Q: A loop leucine sits amid polar and charged neighbours at this site on YtxJ, the bacillithiol system redox-active protein from Bacillaceae. How does my nanobody meet it?

Target: MIKLISSEREWEELIQEQTTFFVLKHSLTCPISSNAKREYERFSEKSETPCYLLHVQEARQLSNLIQTKYKVRHESPQALCFKQKKAVWHASHHNITEKALQNVVKEL

Starting nanobody: EVQLVESGGGLVQPGGSLRLSCTASGMTYERYLIGWYRQAPGNQRELAATIFYNGNIDYADSVKGRFTISRDKNTVYLQMNSLKPEDTAVYYCHLAVITGVLNEVHYWGQGTQVTVSS

A: That leucine is L28, and the binder's L33, F52, I98 and E104 gather around it. Nearby, binder R31, D58 and E104 form salt bridges with target E58, R60 and K37, respectively. Numbering is sequential along each chain, with no antibody scheme. All structures and binding effects here are computed, and would take experiments to confirm.

Q: Is it correct to say that A96V outperforms the starting nanobody?

A: No, predicted binding is on par, so the start remains the reference, our best design so far. In CDR3, valine rests against target L28, which alanine only grazes. Binder Y53 stops packing against target E58, which may offset that.

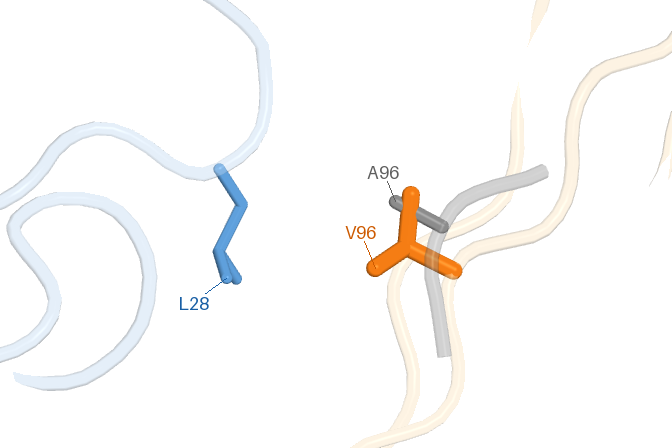
A96V is shown beside target L28, with the old side chain gray, the new one orange and the target blue. The close-ups each come from a single predicted structure, whose polar contacts are dashed; the text goes by what most predictions agree on, which may be fewer bonds.

Q: Does F52K+N54S+I98R improve complementarity at the interface?

A: No, predicted binding worsens greatly, and no reliable pose emerges. In the reference, F52 in CDR2 and I98 in CDR3 cover target L28, while N54 hydrogen-bonds to the backbone of target E58. Charges probably suit that leucine poorly, though the swaps aren't separated.

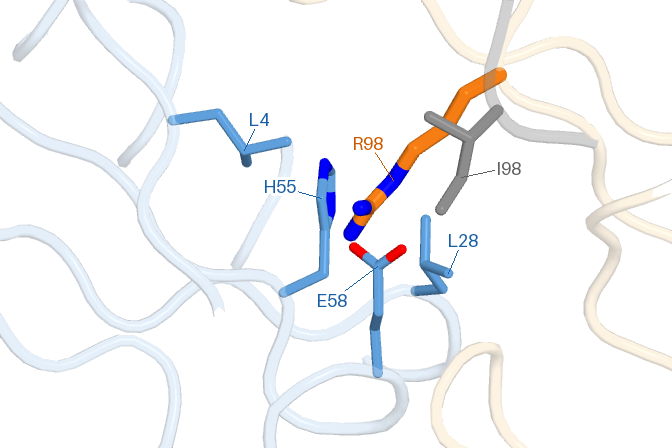
I98R is laid onto the earlier design's pose, near target L4, L28, H55 and E58.

Q: Would R31N+E104Q+H106E hurt the binder's grip?

A: Yes, binding is expected to weaken sharply, with no dependable pose. Neutral amides cannot keep the salt bridges from CDR1's R31 to target E58 and from CDR3's E104 to target K37. H106E also puts a charge near target L28. Any of these could contribute.

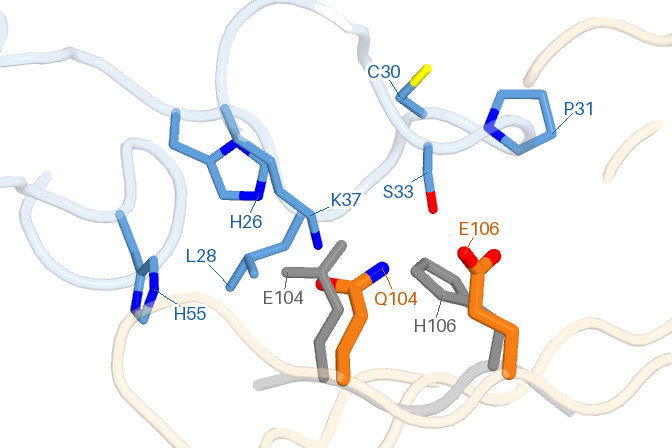
E104Q+H106E is shown with target residues including H26, L28 and K37.

Q: Can you tell me how binding shifts, if at all, with N54A?

A: It doesn't shift appreciably in the prediction. CDR2 loses the hydrogen bonds from N54 and N56 to the target backbone at E58 and Q57, along with some packing by its F52 and Y53. Those bonds appear dispensable here, but the swap isn't kept.

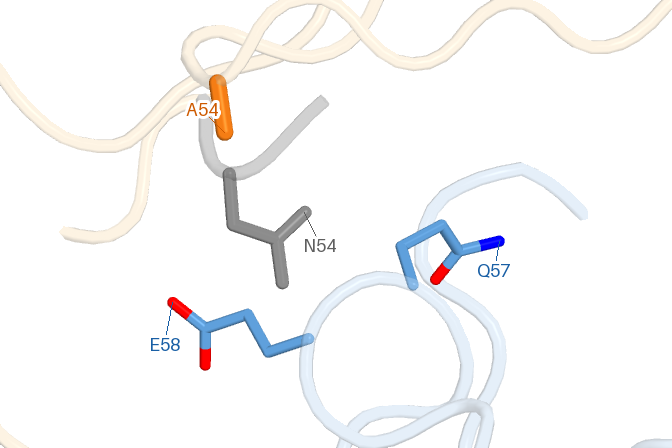
N54A is shown beside target Q57 and E58.

Q: I'm thinking about A96V+L102F+V105T. Worth it?

A: Probably, yes. A gain in binding is predicted, and this CDR3 candidate becomes the reference. V96 reaches target L28. F102 keeps leucine's contact with target I2 and its backbone hydrogen bond to K37, while leaning on K37 instead of E41. T105 makes no lasting contact. Since A96V alone is neutral, the gain seems to need at least one of the other swaps.

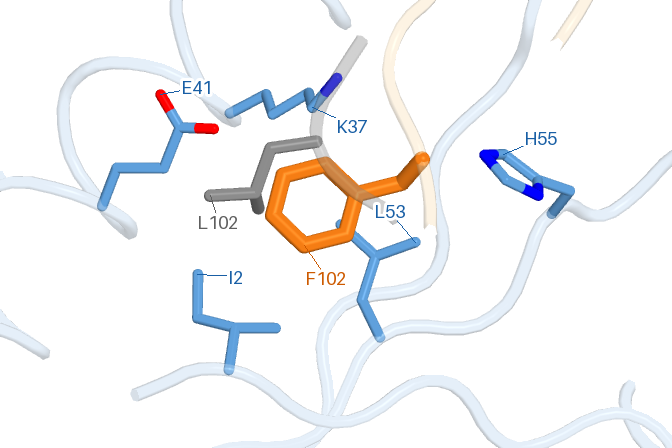
L102F is shown among target I2, K37, E41, L53 and H55.

Q: Is it fair to say that L33E+N56Q+I98F outperforms this reference?

A: No, it is predicted to underperform badly, without a trustworthy pose. L33 in CDR1 normally lies against target L28, T29 and Q57, where burying a glutamate is probably costly. The other swaps could also disturb N56's bond to the backbone of target Q57 and I98's fit against target L28 and H55.

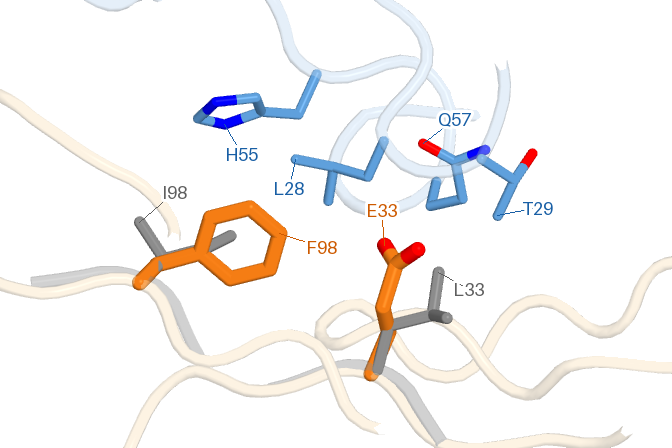
L33E+I98F is laid onto the earlier design's pose, near target L28, T29, H55 and Q57.

Q: Does F52Y+N56S+F102L make a better fit?

A: No, modelled binding is far worse. Y52 keeps phenylalanine's partners, S56 bonds to target R60 instead of the Q57 backbone, and L102 adds contact with target E41. Binder I98 loses target H55, but these modest changes hardly explain so large a drop.

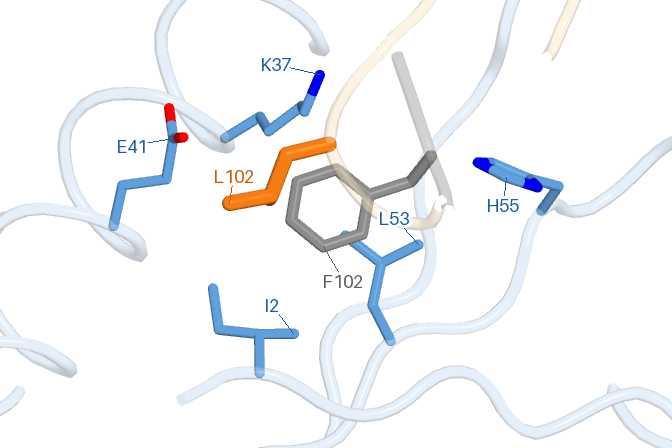
F102L is shown with target I2, K37, E41, L53 and H55.

Q: Would R31H+N54F+V101R loosen the binder's hold?

A: Yes, a large loss is predicted. H31 offers target E58 a hydrogen bond in place of a salt bridge, F54 finds no steady partner, and CDR3's R101 lies against target M1 instead of L4. Binder L33 also slips off target T29 and Q57. Poorer charge pairing and poorer nonpolar packing may both matter.

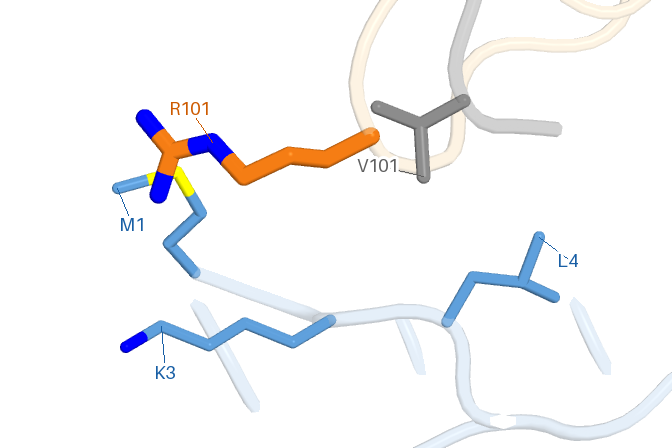
V101R is shown near target M1, K3 and L4.

Q: How does binding shift, if at all, with I57T?

A: It shifts downward in the prediction. Either side chain at this CDR2 position only brushes target R60. Binder I98 loses its contact with target H55, so the effect may be indirect; the local contacts don't account for it.

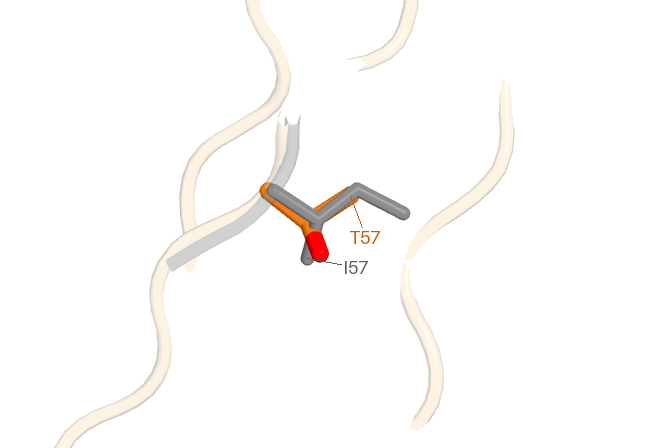
I57T is shown with no target residue close enough to draw.

Q: What about I98T? Is it worth making?

A: Probably not; binding is predicted to fall. Isoleucine spans target L28 and H55, whereas the smaller, more polar threonine reaches only H55. New contacts from binder N56 and V101 don't make up for it, suggesting that nonpolar cover over L28 matters here.

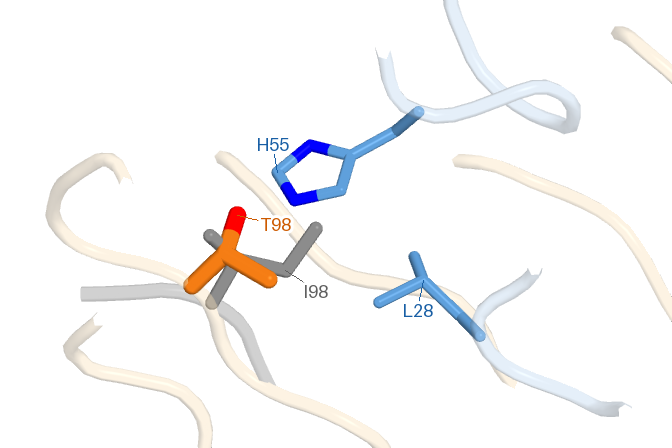
I98T is shown beside target L28 and H55.

Q: Is it correct that V96Y+I98F+F102L beats the reference?

A: No, it falls far behind in predicted binding. Both new rings touch target L28, but F98 misses H55, and L102 merely skims target E41. Binder L33 loses target T29 and Q57, and framework Y37 loses its hydrogen bond to the T29 backbone. The bulkier rings may be pushing the surfaces out of register.

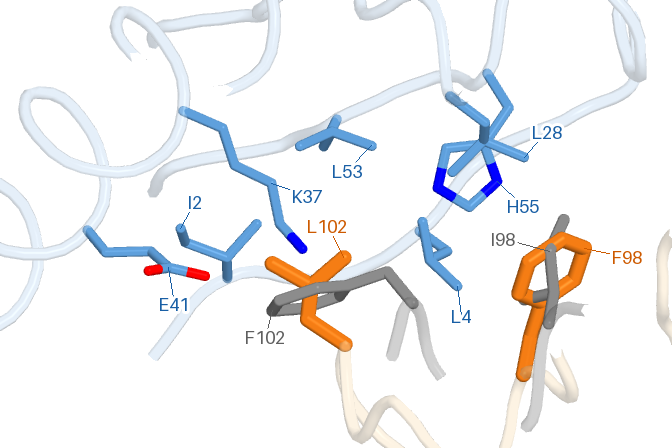
F102L+I98F is shown with target residues including I2, L28, E41 and H55.

Q: Does L33V improve complementarity?

A: No, computed binding worsens. Leucine reaches target L28, T29 and Q57, while the shorter valine scarcely meets L28. Binder R31 also loses its salt bridge, F52 loses target L28, and I98 loses target H55. CDR2 gains some packing, but leucine's length seems to help seat the whole patch.

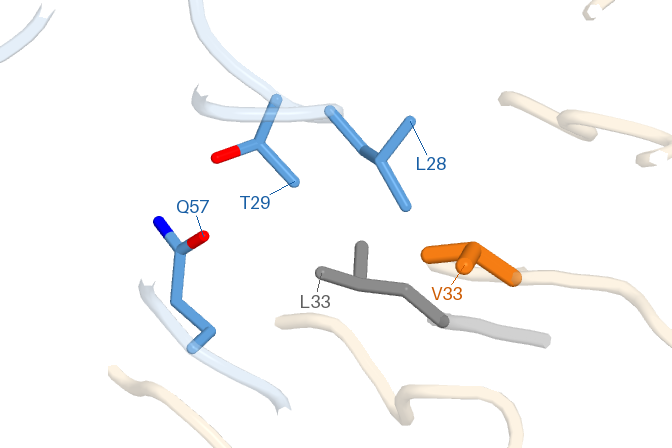
L33V is shown near target L28, T29 and Q57.

Q: Would F52Y alone hurt the grip?

A: Yes, it is predicted to weaken binding severely, leaving no convincing pose. F52 nestles against target L28, Q57 and E58, and tyrosine adds just a hydroxyl, which may be hard to accommodate there. This swap could therefore be enough to explain the drop with F52Y+N56S+F102L, even though the ring keeps its contacts in that candidate.

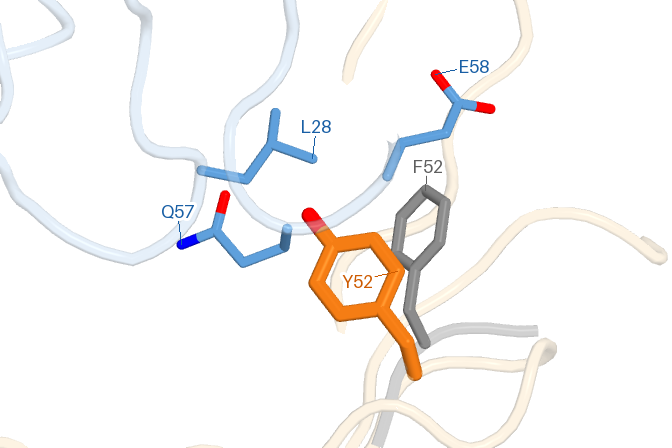
F52Y is shown beside target L28, Q57 and E58.

Q: Which way, if any, does binding move with F52Y+Y53H+N56W?

A: Far downward in the prediction, and the pose is too uncertain to read. These CDR2 swaps replace Y53, which hydrogen-bonds to target E58, and N56, which bonds to the backbone of target Q57. F52Y is so damaging alone that little can be inferred about its companions.

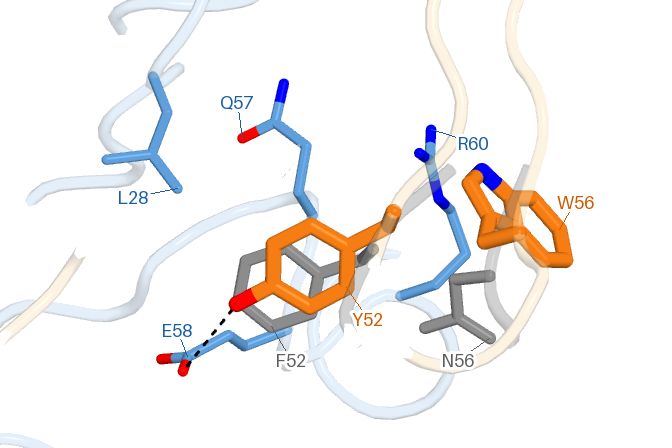
F52Y+N56W is shown with target L28, Q57, E58 and R60.

Q: I'm considering Y53S. Worth it?

A: Probably, yes. A large gain in binding is predicted, making this the reference. Serine gives up tyrosine's hydrogen bond to target E58 and has no stable contact itself. However, binder N56 gains a bond to the E58 backbone and V101 regains target I2, although L33 loses target T29. Removing the ring may let CDR2 settle more comfortably.

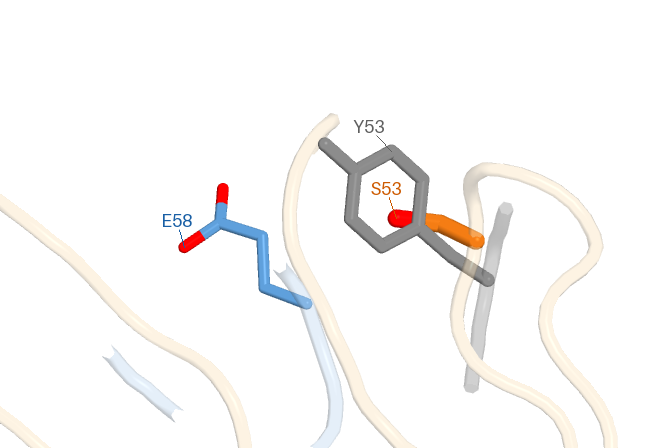
Y53S is shown beside target E58.

Q: Is it correct to say that I57T+T99I+F102L outperforms that reference?

A: Yes, it is predicted to bind better and becomes the reference in turn. Neither position 57 in CDR2 nor 99 in CDR3 holds the target, before or after. L102 keeps the contacts F102 has at this stage, with target I2, K37 and E41, and binder V101 adds target K3. That explains little, and since I57T alone is unfavorable in an earlier background, its companions or the new setting presumably matter.

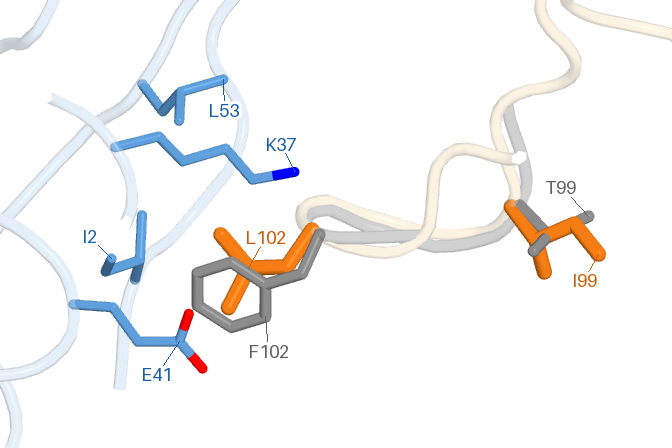
F102L+T99I is shown with target I2, K37, E41 and L53.

Q: Does L33F+T50S+N103T improve the match between the surfaces?

A: No, predicted binding worsens greatly. F33 keeps target Q57 but trades L28 for T29, and binder V101 loses target L53. S50 in CDR2 drops a faint contact with target T29, while position 103 in CDR3 stays unengaged. Uncovering L28 is a plausible cause, though L33F isn't isolated.

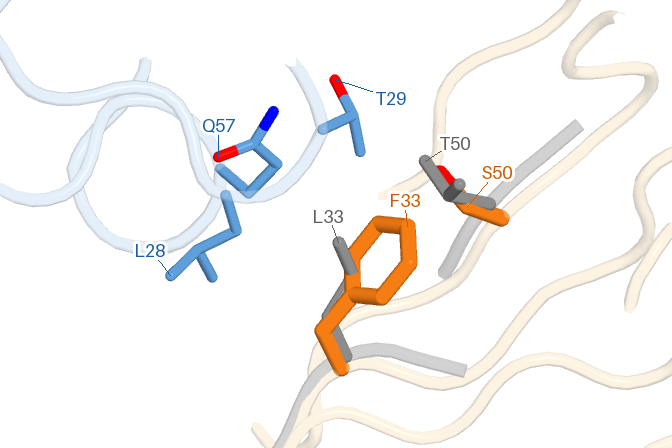
L33F+T50S is shown near target L28, T29 and Q57.

Q: Would N56D+T105E+H106E weaken the hold?

A: Yes, a steep loss is expected. D56 gains a salt bridge to target R60 but gives up the hydrogen bonds to the Q57 and E58 backbone. Neither new CDR3 glutamate has a lasting partner, and binder V101 loses target K3 and L53. The lost contacts or the added negative charge may outweigh the new bridge.

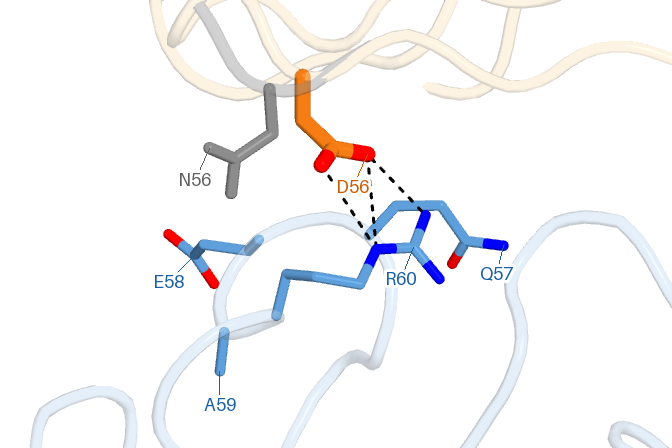
N56D is shown beside target Q57, E58, A59 and R60.

Q: Could you tell me how binding shifts, if at all, with L33V+E104Y+H106E?

A: It is computed to shift far downward. Y104 lies against target H26, L28, K37 and H55 and hydrogen-bonds to H55, but sacrifices glutamate's bond to H26 and salt bridge to K37. V33 loses target Q57, and E106 loses histidine's glancing contact with target L28. L33V is already unfavorable alone, so the tyrosine's share is unclear.

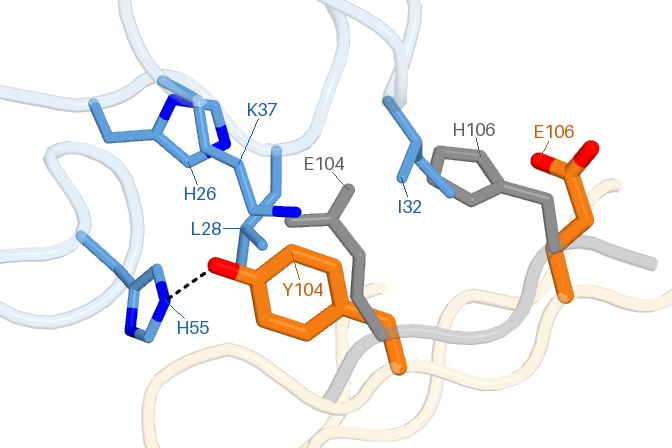
E104Y+H106E is shown among target H26, L28, I32, K37 and H55.

Q: Which design comes out best overall?

A: The one carrying Y53S+I57T+A96V+T99I+V105T, with position 102 back at leucine. It is predicted to bind far better than the start, and its interface is modelled with confidence.

Final nanobody: EVQLVESGGGLVQPGGSLRLSCTASGMTYERYLIGWYRQAPGNQRELAATIFSNGNTDYADSVKGRFTISRDKNTVYLQMNSLKPEDTAVYYCHLVVIIGVLNETHYWGQGTQVTVSS

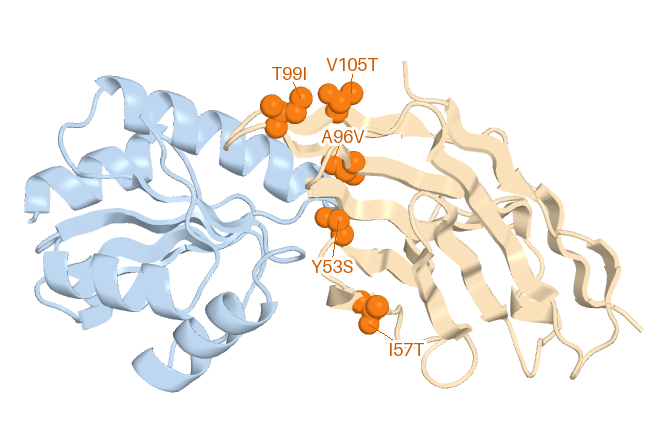
The whole final complex is shown with the target pale blue, the binder pale orange and the side chains that differ from the start as orange spheres.

Q: So what does this target want from a binder?

A: The predictions favor closely sized nonpolar side chains around target L28: leucine at binder position 33, phenylalanine at 52 and isoleucine at 98, with valine tolerated at 96. Binder V101 and L102 extend the nonpolar surface toward target I2 and its neighbours.

Around that core, the favored designs pair binder R31, D58 and E104 with target E58, R60 and K37, although no single swap tests those bridges. Binder Y37 and N56 supply hydrogen bonds to the target backbone, and a small serine is preferred to tyrosine at binder position 53.

The predictions argue against shortening binder L33, adding a hydroxyl to F52 or making I98 smaller and polar. Candidates that put charges or bigger rings around target L28, or give up the existing salt bridges, also fare poorly, even when they gain contacts elsewhere.